The starting design is an antibody Fv, with a heavy chain (HC) and a light chain (LC), modelled against a TOBE domain-containing protein from Sphingomonadaceae. Every structure and binding outcome described here comes from computation, and none has been measured. Residues are numbered sequentially along each chain, not by an antibody numbering scheme.

The target sequence, which may be a single domain of the protein: MIEEADADGVTVRLPDGHAVRASVAGAAGATVTLGVRPEHLVPDAAGPFAGPVELFERLGPLSFAHLGARGAIGTVVAQLPGDRRVTLGETLAFGIAPDRVHLFGSDGRALPRLPA

The starting design: VH: DVQLQESGPSLVKPSQTLSLTCSVTGDSITSGFWSWIRKFPGNRLEYMGYVDGSGNTFYNPSLKSRISITRDTSKNQYYLDLNSVTTEDTATYYCANERDGYWGQGTLVTVSA VL: DIVLTQSPATLSVTPGNSVSLSCRASQSIDAFLHWYQQKSHESPRLLIKYVYLRLSGIPSRFRGRGRGTRFRLSINSVETEDFGMYFCQQRLNLNSTFGGGTKLEIK

Backbone model:
Amino acid sequence: MIEEADADGVTVRLPDGHAVRASVAGAAGATVTLGVRPEHLVPDAAGPFAGPVELFERLGPLSFAHLGARGAIGTVVAQLPGDRRVTLGETLAFGIAPDRVHLFGSDGRALPRLPA
Amino acid sequence: DVQLQESGPSLVKPSQTLSLTCSVTGDSITSGFWSWIRKFPGNRLEYMGYVDGSGNTFYNPSLKSRISITRDTSKNQYYLDLNSVTTEDTATYYCANERDGYWGQGTLVTVSA
Amino acid sequence: DIVLTQSPATLSVTPGNSVSLSCRASQSIDAFLHWYQQKSHESPRLLIKYVYLRLSGIPSRFRGRGRGTRFRLSINSVETEDFGMYFCQQRLNLNSTFGGGTKLEIK
Repeated sequence: MIEEADADGVTVRLPDGHAVRASVAGAAGATVTLGVRPEHLVPDAAGPFAGPVELFERLGPLSFAHLGARGAIGTVVAQLPGDRRVTLGETLAFGIAPDRVHLFGSDGRALPRLPA
Repeated sequence: DVQLQESGPSLVKPSQTLSLTCSVTGDSITSGFWSWIRKFPGNRLEYMGYVDGSGNTFYNPSLKSRISITRDTSKNQYYLDLNSVTTEDTATYYCANERDGYWGQGTLVTVSA
Repeated sequence: DIVLTQSPATLSVTPGNSVSLSCRASQSIDAFLHWYQQKSHESPRLLIKYVYLRLSGIPSRFRGRGRGTRFRLSINSVETEDFGMYFCQQRLNLNSTFGGGTKLEIK
């Protein structure tokens, strides 16, 4: 749900209580769906996308870590370098730049992006 | 209402190990990331490293093999050990939960003969 | 290491006026920049994450902007409680670094 909106974007409160900033136009109180691409997630101990690794896929030059869905967030998939070693159950955390966050309204349409 | 409190000696002799404790209340250290950061005279901040809720660590490469960050989940405490200290390690040491922006009050540790 | 250069080193302002603090990175850090405030005899307080995300309880007069290598923290209508040190921090990688700080003081 969008918690705050201003001229630079919106703050989205996730069901688990963490906040994400998105560079889109929107209205406080709106329920939205958040979309992120795995390659845009960056390892960050302070990041809002965190959880134990439940699945780890090695696909040649790339690897993908699937983080457990604790609460109502759902599964988060993050891309890692193919030579990165990750232990199942290890906790990873990721952040994302606000201009890489996509929000979709209840009609399935993407919220308008704000200029950089 | 998360609180972090540093404790330990305020004076350490050169070549000894600096050992500090961070006591955490209001949240469990079994989740999240629990850091040590220090501030030198002259306001320079240095990120030292962390231990996460699963016991994994990251250490600043500049501190290499001198640093160890450990925890005791039964006491909800985590620890800093910095080996072979010199006067250049004189600083105010903070423990922190960076995700939520909670820092301890800081403890000044002076390294002096 | 990613070097963060903050300017000016000291900024004197009369309460009620607005200011802008600069942080410049030696290489692109995208939007992985955070801002801290440290008042005298206090620990640092995280104000803003990821350039734009104000933490709970942070007044709306604090506003961040920037991307890549150039970032600014604006404080509209500075209040007496805002005086102190301000630091930027990059977290593009695990080896995080801080800027040297800007002291905001009463004119």

The Fv sits across a target loop running from V42 to P48 and the strands beside it. LC Y50 and LC R91 both engage target D44, while LC F32 rests on target V42, G95 and I96. LC R54, R63 and R67 form salt bridges with target E4 and D6, D8, and D99, respectively. HC F33 covers target A45, T91 and A93, and HC R99 lies against target H18 and A46. Each mutant is compared with the working design, meaning the best one so far.

What happens with HC R99L and LC R91I together? Predicted affinity falls sharply. Both arginines lay against target A46, with HC R99 also touching target H18 and LC R91 forming a salt bridge with target D44. The mutant has no reliable pose, so its contacts cannot be read. Losing long, charged side chains around this loop is a plausible cause, though the edits cannot be separated. The starting design stays.

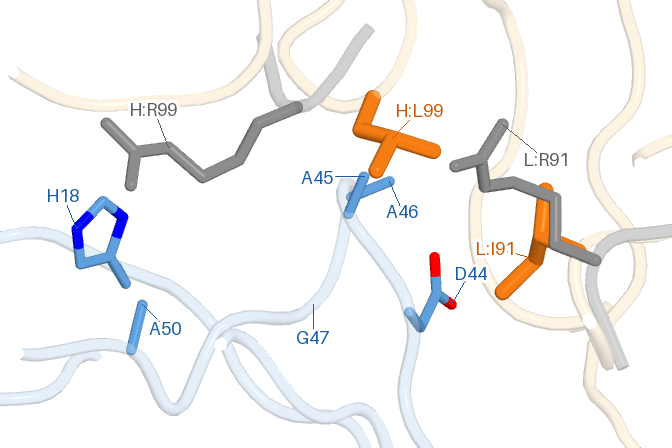
HC R99L and LC R91I laid onto the earlier pose near target H18, D44 and A46, with old side chains gray, new ones orange and target residues blue. In every panel, a dashed line is a polar contact in that particular model; a bond that most other predictions lack is treated as absent in the text.

How does HC R99H with LC L92F fare? The pair is predicted to impair binding severely, and is dropped. Histidine is shorter than arginine and mostly uncharged, so it may be a poor substitute against target H18 and A46. LC L92 only grazed target V42 and P43. Again the mutant cannot be placed with confidence, which leaves the cause uncertain.

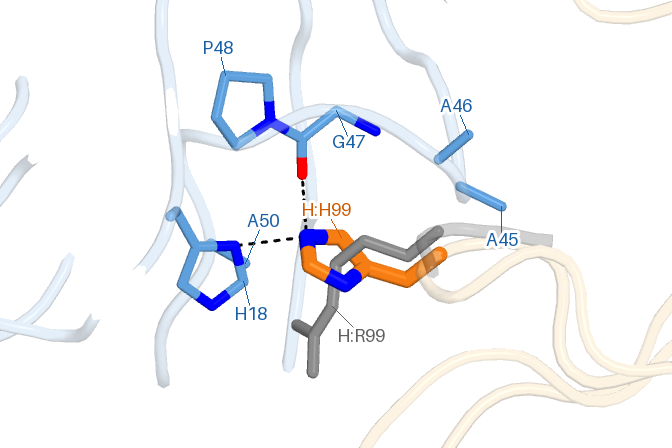
HC R99H beside target H18, A46, G47 and P48.

What does HC D52S do in CDR-H2? It is predicted to improve binding, and the mutant becomes the working design. Aspartate and serine both just brush target T91. The visible change is at nearby HC S54, which gives up its original hydrogen bond to target T91 and now packs against target E90 and T91. A small, neutral residue may let the loop settle more comfortably near the acidic target E90.

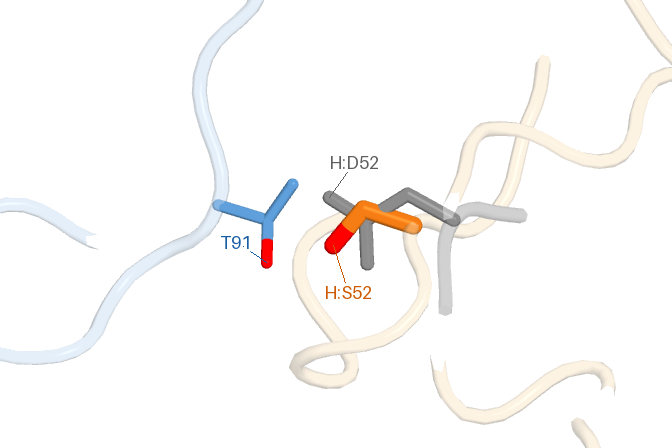
HC D52S next to target T91.

And HC S52R, at the same position? This edit is computed to be unfavorable. Arginine gains a salt bridge with target E90 but also comes close to the like charge of target R84. Meanwhile HC F33 and S54 lose their packing on target T91, and HC S54 loses a hydrogen bond to that residue's backbone. The new ion pair apparently does not pay for the repulsion and disturbance, so serine stays.

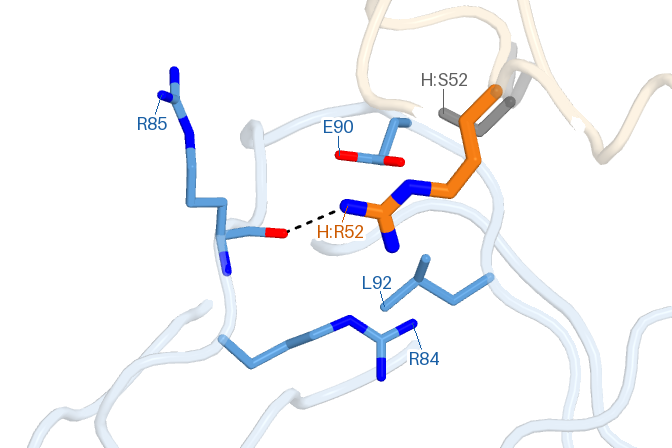
HC S52R with the old binder laid onto the new pose, near target R84, E90 and L92.

What comes of LC L94E/S96P in CDR-L3? Predicted affinity rises, and both edits are carried forward. LC L94 made only glancing contact with target P43, whereas glutamate packs against it and forms a salt bridge with target R84. LC position 96 has no lasting target contact as either residue, and HC S54 loses its packing on target T91. The salt bridge is the most visible explanation, but proline could also contribute by stiffening the loop.

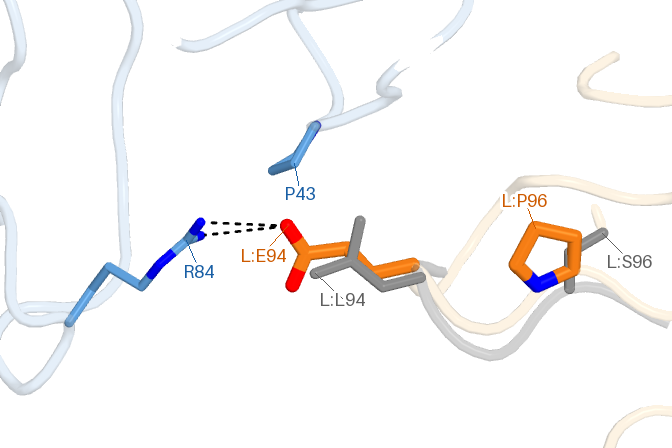
LC L94E/S96P with target P43 and R84.

How does HC S31T affect the design? Predicted affinity is essentially unchanged. Serine makes no steady contact with the target, and the slightly larger threonine only skims target R70. This CDR-H1 position seems too peripheral for a methyl group to matter, and the edit is not kept.

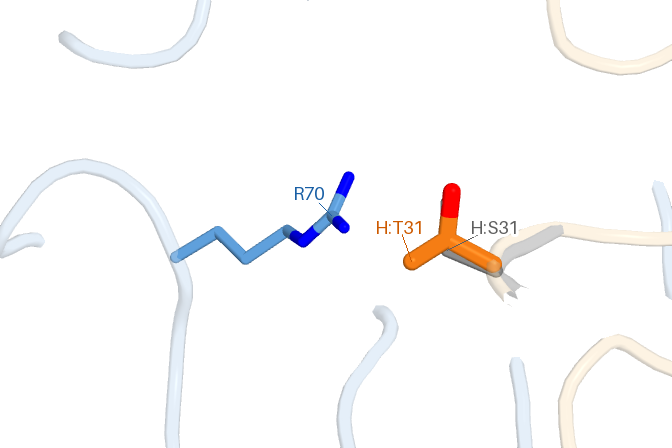
HC S31T near target R70.

What follows from HC F33I with LC D30S/F32Y? The combination is predicted to impair binding. Isoleucine keeps the packing of HC F33 on target A45, T91 and A93 but no longer reaches target L92. LC D30S removes a negative charge near target D99. LC Y32 still packs on target V42, I96 and A97, and adds hydrogen bonds to the backbone of target H40 and A97. Elsewhere, the hydrogen bonds of HC S54 rearrange and LC R91 loses contact with target A46. Lost packing may outweigh the polar gains, although no single edit can be blamed. None is retained.

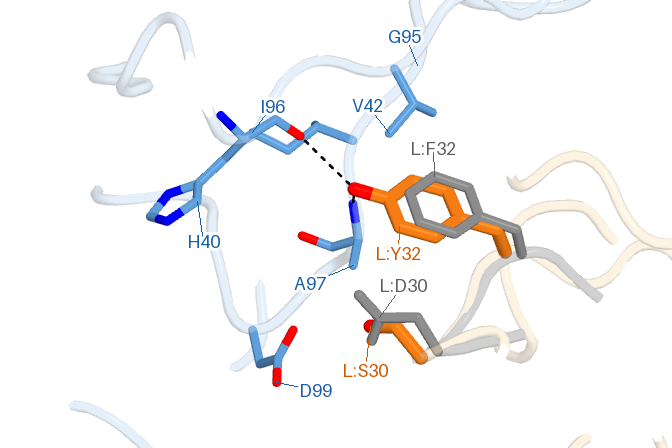
LC D30S/F32Y among target H40, V42, I96, A97 and D99.

Where does LC D30M/E94F lead? Predicted affinity falls, and the working design stands. Methionine removes the like-charge contact with target D99 but hardly reaches target V42. Phenylalanine still packs on target P43, yet cannot form the salt bridge with target R84. Some added packing nearby does not rescue the mutant. Since LC L94 also lacked that bridge, the result fits a preference for an acid here, without isolating it.

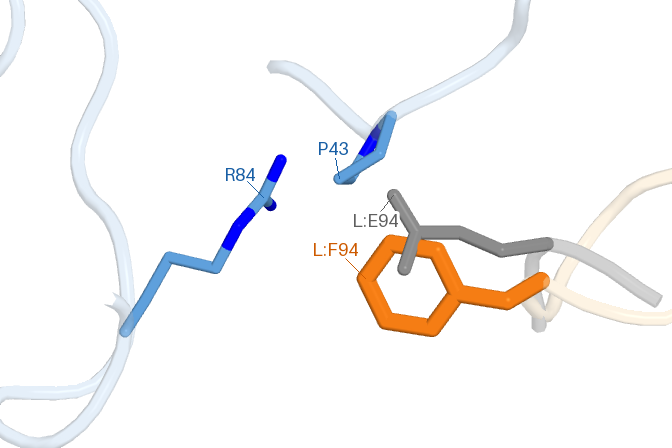
LC E94F beside target P43 and R84.

What about LC D30S/R54W/L92P? This mutant is computed to be strongly unfavorable and is set aside. LC R54 formed salt bridges with target E4 and D6, while tryptophan makes only faint contact with them and with target R21. LC S30 grazes target A97, and LC P92 stays in marginal contact with target V42 and P43. Losing the charge match at the acidic strand is the likeliest cause, though proline might also distort CDR-L3.

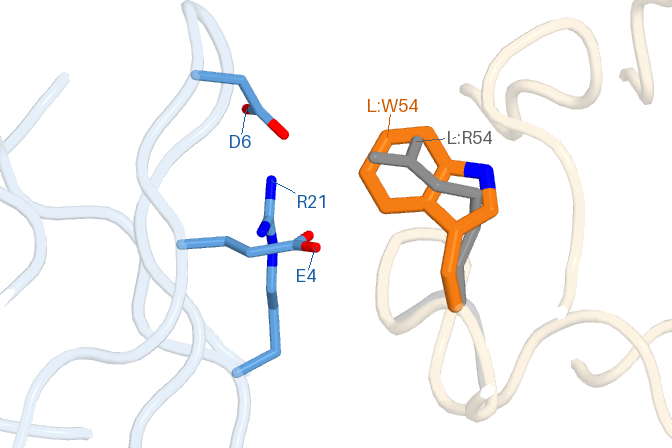
LC R54W facing target E4, D6 and R21.

What does LC D30S do alone? It is computed to be about neutral, and is not adopted. The like-charge contact with target D99 disappears, leaving serine in light contact with target A97, and LC F32 and HC S54 gain some packing. The apparent repulsion therefore seems to cost little, perhaps because water or LC R67 offsets it. This also suggests that the losses in the earlier mutants containing LC D30S came from their other edits.

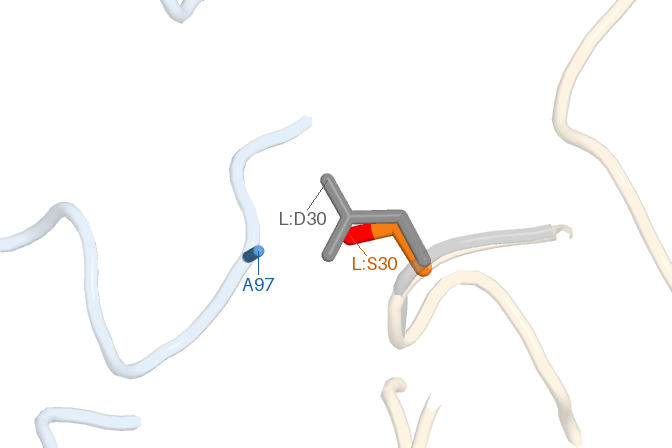
LC D30S near target A97.

How does LC Y52Q compare? Predicted affinity holds about level. Tyrosine packs on target D8, R21 and P98. Glutamine loses the contact with target D8, keeps the others, and hydrogen-bonds to target R21 and S23. Polar contacts seem to trade evenly for ring packing at this CDR-L2 position, and tyrosine remains.

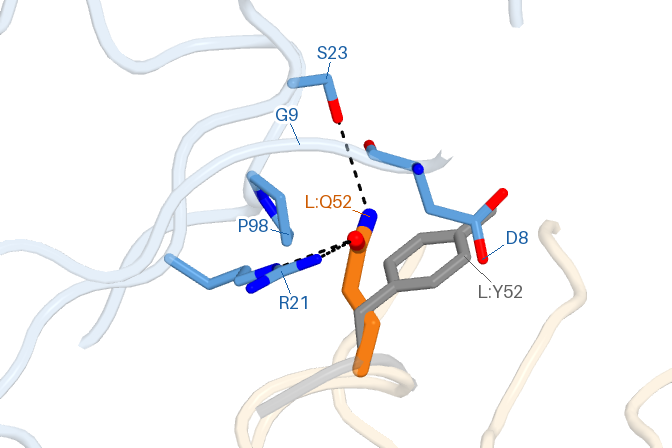
LC Y52Q among target D8, R21, S23 and P98.

What results from HC F33W/S54T with LC Y50F? Predicted affinity drops steeply, and no dependable pose emerges. In the working design, HC F33 fits against target A45 and T91 to A93, HC S54 hydrogen-bonds to the backbone of target T91, and LC Y50 hydrogen-bonds to target D44. Tryptophan and threonine add bulk, while phenylalanine lacks the hydroxyl for target D44. Any of these could matter, and all are discarded.

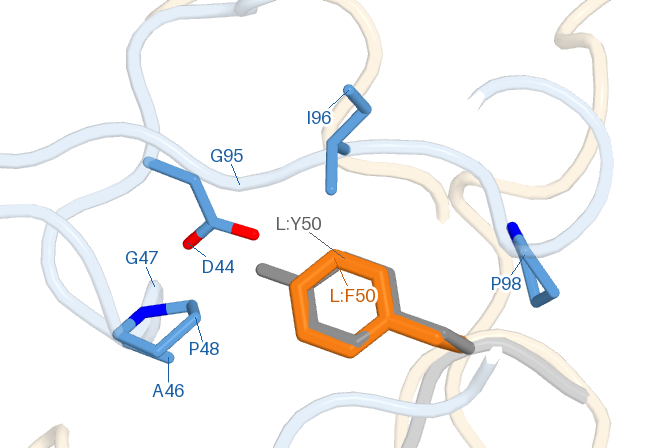
LC Y50F near target D44, P48, G95 and P98.

What is the effect of LC S56E? It is predicted to leave binding much as it was. Serine grazes target R13, and although glutamate could in principle pair with that arginine, it makes no steady target contact. An opposite charge nearby does not guarantee a salt bridge. The edit is not kept.

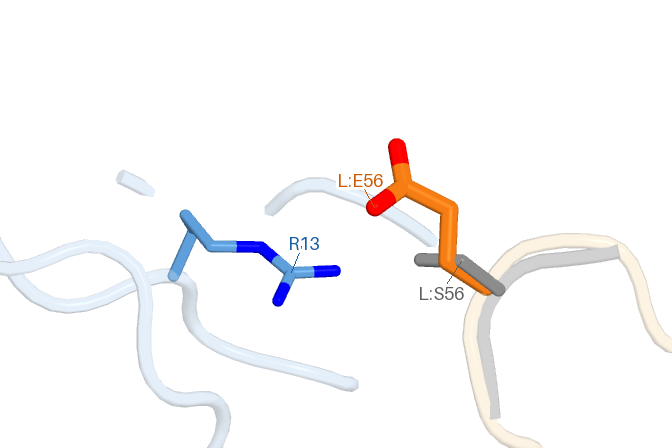
LC S56E near target R13.

How does HC Y50F/N56D with LC Y50R turn out? It is computed to be unfavorable, so the working design is unchanged. HC F50 packs on target A45 just as tyrosine did, but HC D56 puts a negative charge against target E90. LC R50 keeps contact with target P48 while losing the hydrogen bond to target D44 and the packing on target G95 and P98. It forms no salt bridge with target D44. Both the new repulsion and the lost ring are plausible costs.

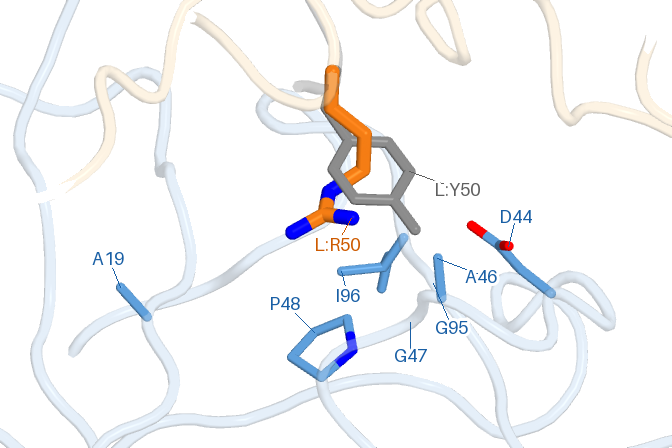
LC Y50R near target D44, P48 and G95.

What do HC F58L/G101A and LC N93T bring? Together they are predicted to improve binding, and all enter the working design. None of these positions contacts the target steadily, before or after. Elsewhere, HC R99 gains a salt bridge with target D16, LC F32 packs on target G95, and LC L92 packs on target V42. The edits may act indirectly by adjusting loop shape, but the contacts do not show which is responsible.

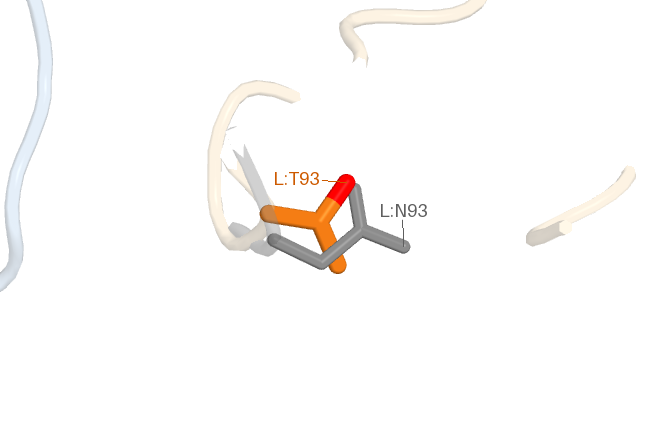
LC N93T, with no target residue close enough to be drawn.

What happens with LC R91N? Predicted affinity falls, so arginine stays. Asparagine still packs against target D44 and hydrogen-bonds to it, but the salt bridge and the packing on target A46 are gone. This single edit suggests that the site needs arginine's charge, its reach or both, which also fits the loss seen with the mutant containing LC R91I.

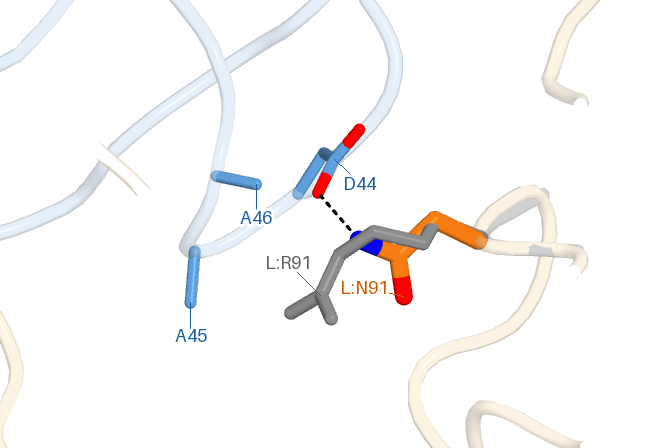
LC R91N beside target D44, A45 and A46.

And LC L92Y? It is computed to be roughly neutral and is not taken up. Leucine and tyrosine both pack on target V42, and the ring adds no new partner. Tolerance of an aromatic residue here hints that HC R99H was the costlier edit in its pairing with LC L92F, although the backgrounds differ.

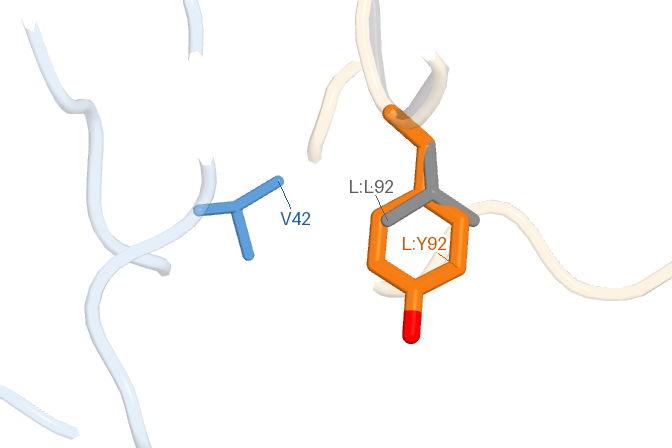
LC L92Y against target V42.

The best design overall carries HC D52S/F58L/G101A and LC N93T/L94E/S96P. It is predicted to bind far better than the start, with a confidently modelled interface.

Its sequence: VH: DVQLQESGPSLVKPSQTLSLTCSVTGDSITSGFWSWIRKFPGNRLEYMGYVSGSGNTLYNPSLKSRISITRDTSKNQYYLDLNSVTTEDTATYYCANERDAYWGQGTLVTVSA VL: DIVLTQSPATLSVTPGNSVSLSCRASQSIDAFLHWYQQKSHESPRLLIKYVYLRLSGIPSRFRGRGRGTRFRLSINSVETEDFGMYFCQQRLTENPTFGGGTKLEIK

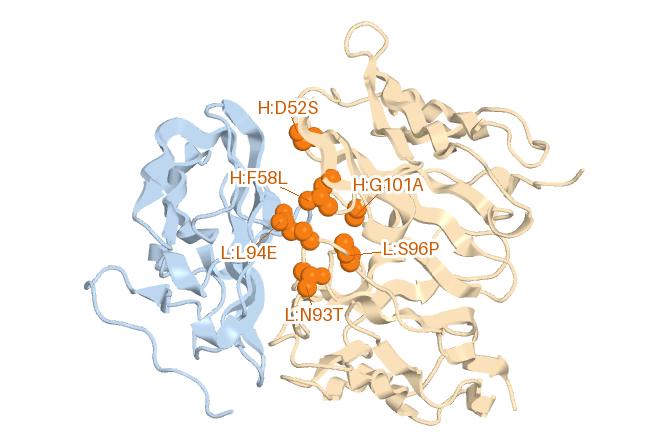
The final complex, with the target pale blue, the binder pale orange and side chains that differ from the start shown as orange spheres.

For this target, the predictions favor a binder that surrounds the D44 to P48 loop and matches the charges around it. The clearest requirement is arginine at LC 91, paired with target D44. Evidence from combined edits also supports arginine at HC 99, reaching target D16, H18 and the loop backbone, arginine at LC 54 for the acidic patch at target E4, and glutamate at LC 94 for target R84. It likewise supports keeping LC Y50, with its ring on target P48, G95 and P98 and its hydroxyl on target D44, and the phenylalanines at HC 33 and LC 32 on their largely nonpolar patches. Near target E90 and T91, small neutral side chains are favored, particularly serine at HC 52.

The predictions argue against either charged residue tried at HC 52, against replacing the interface arginines with neutral side chains, and more tentatively against an acid at HC 56 beside target E90. HC 31 and LC 30, 52, 56 and 92 each tolerate a substitution without predicted gain, while positions that make no target contact can still be worth varying for their possible effect on loop shape.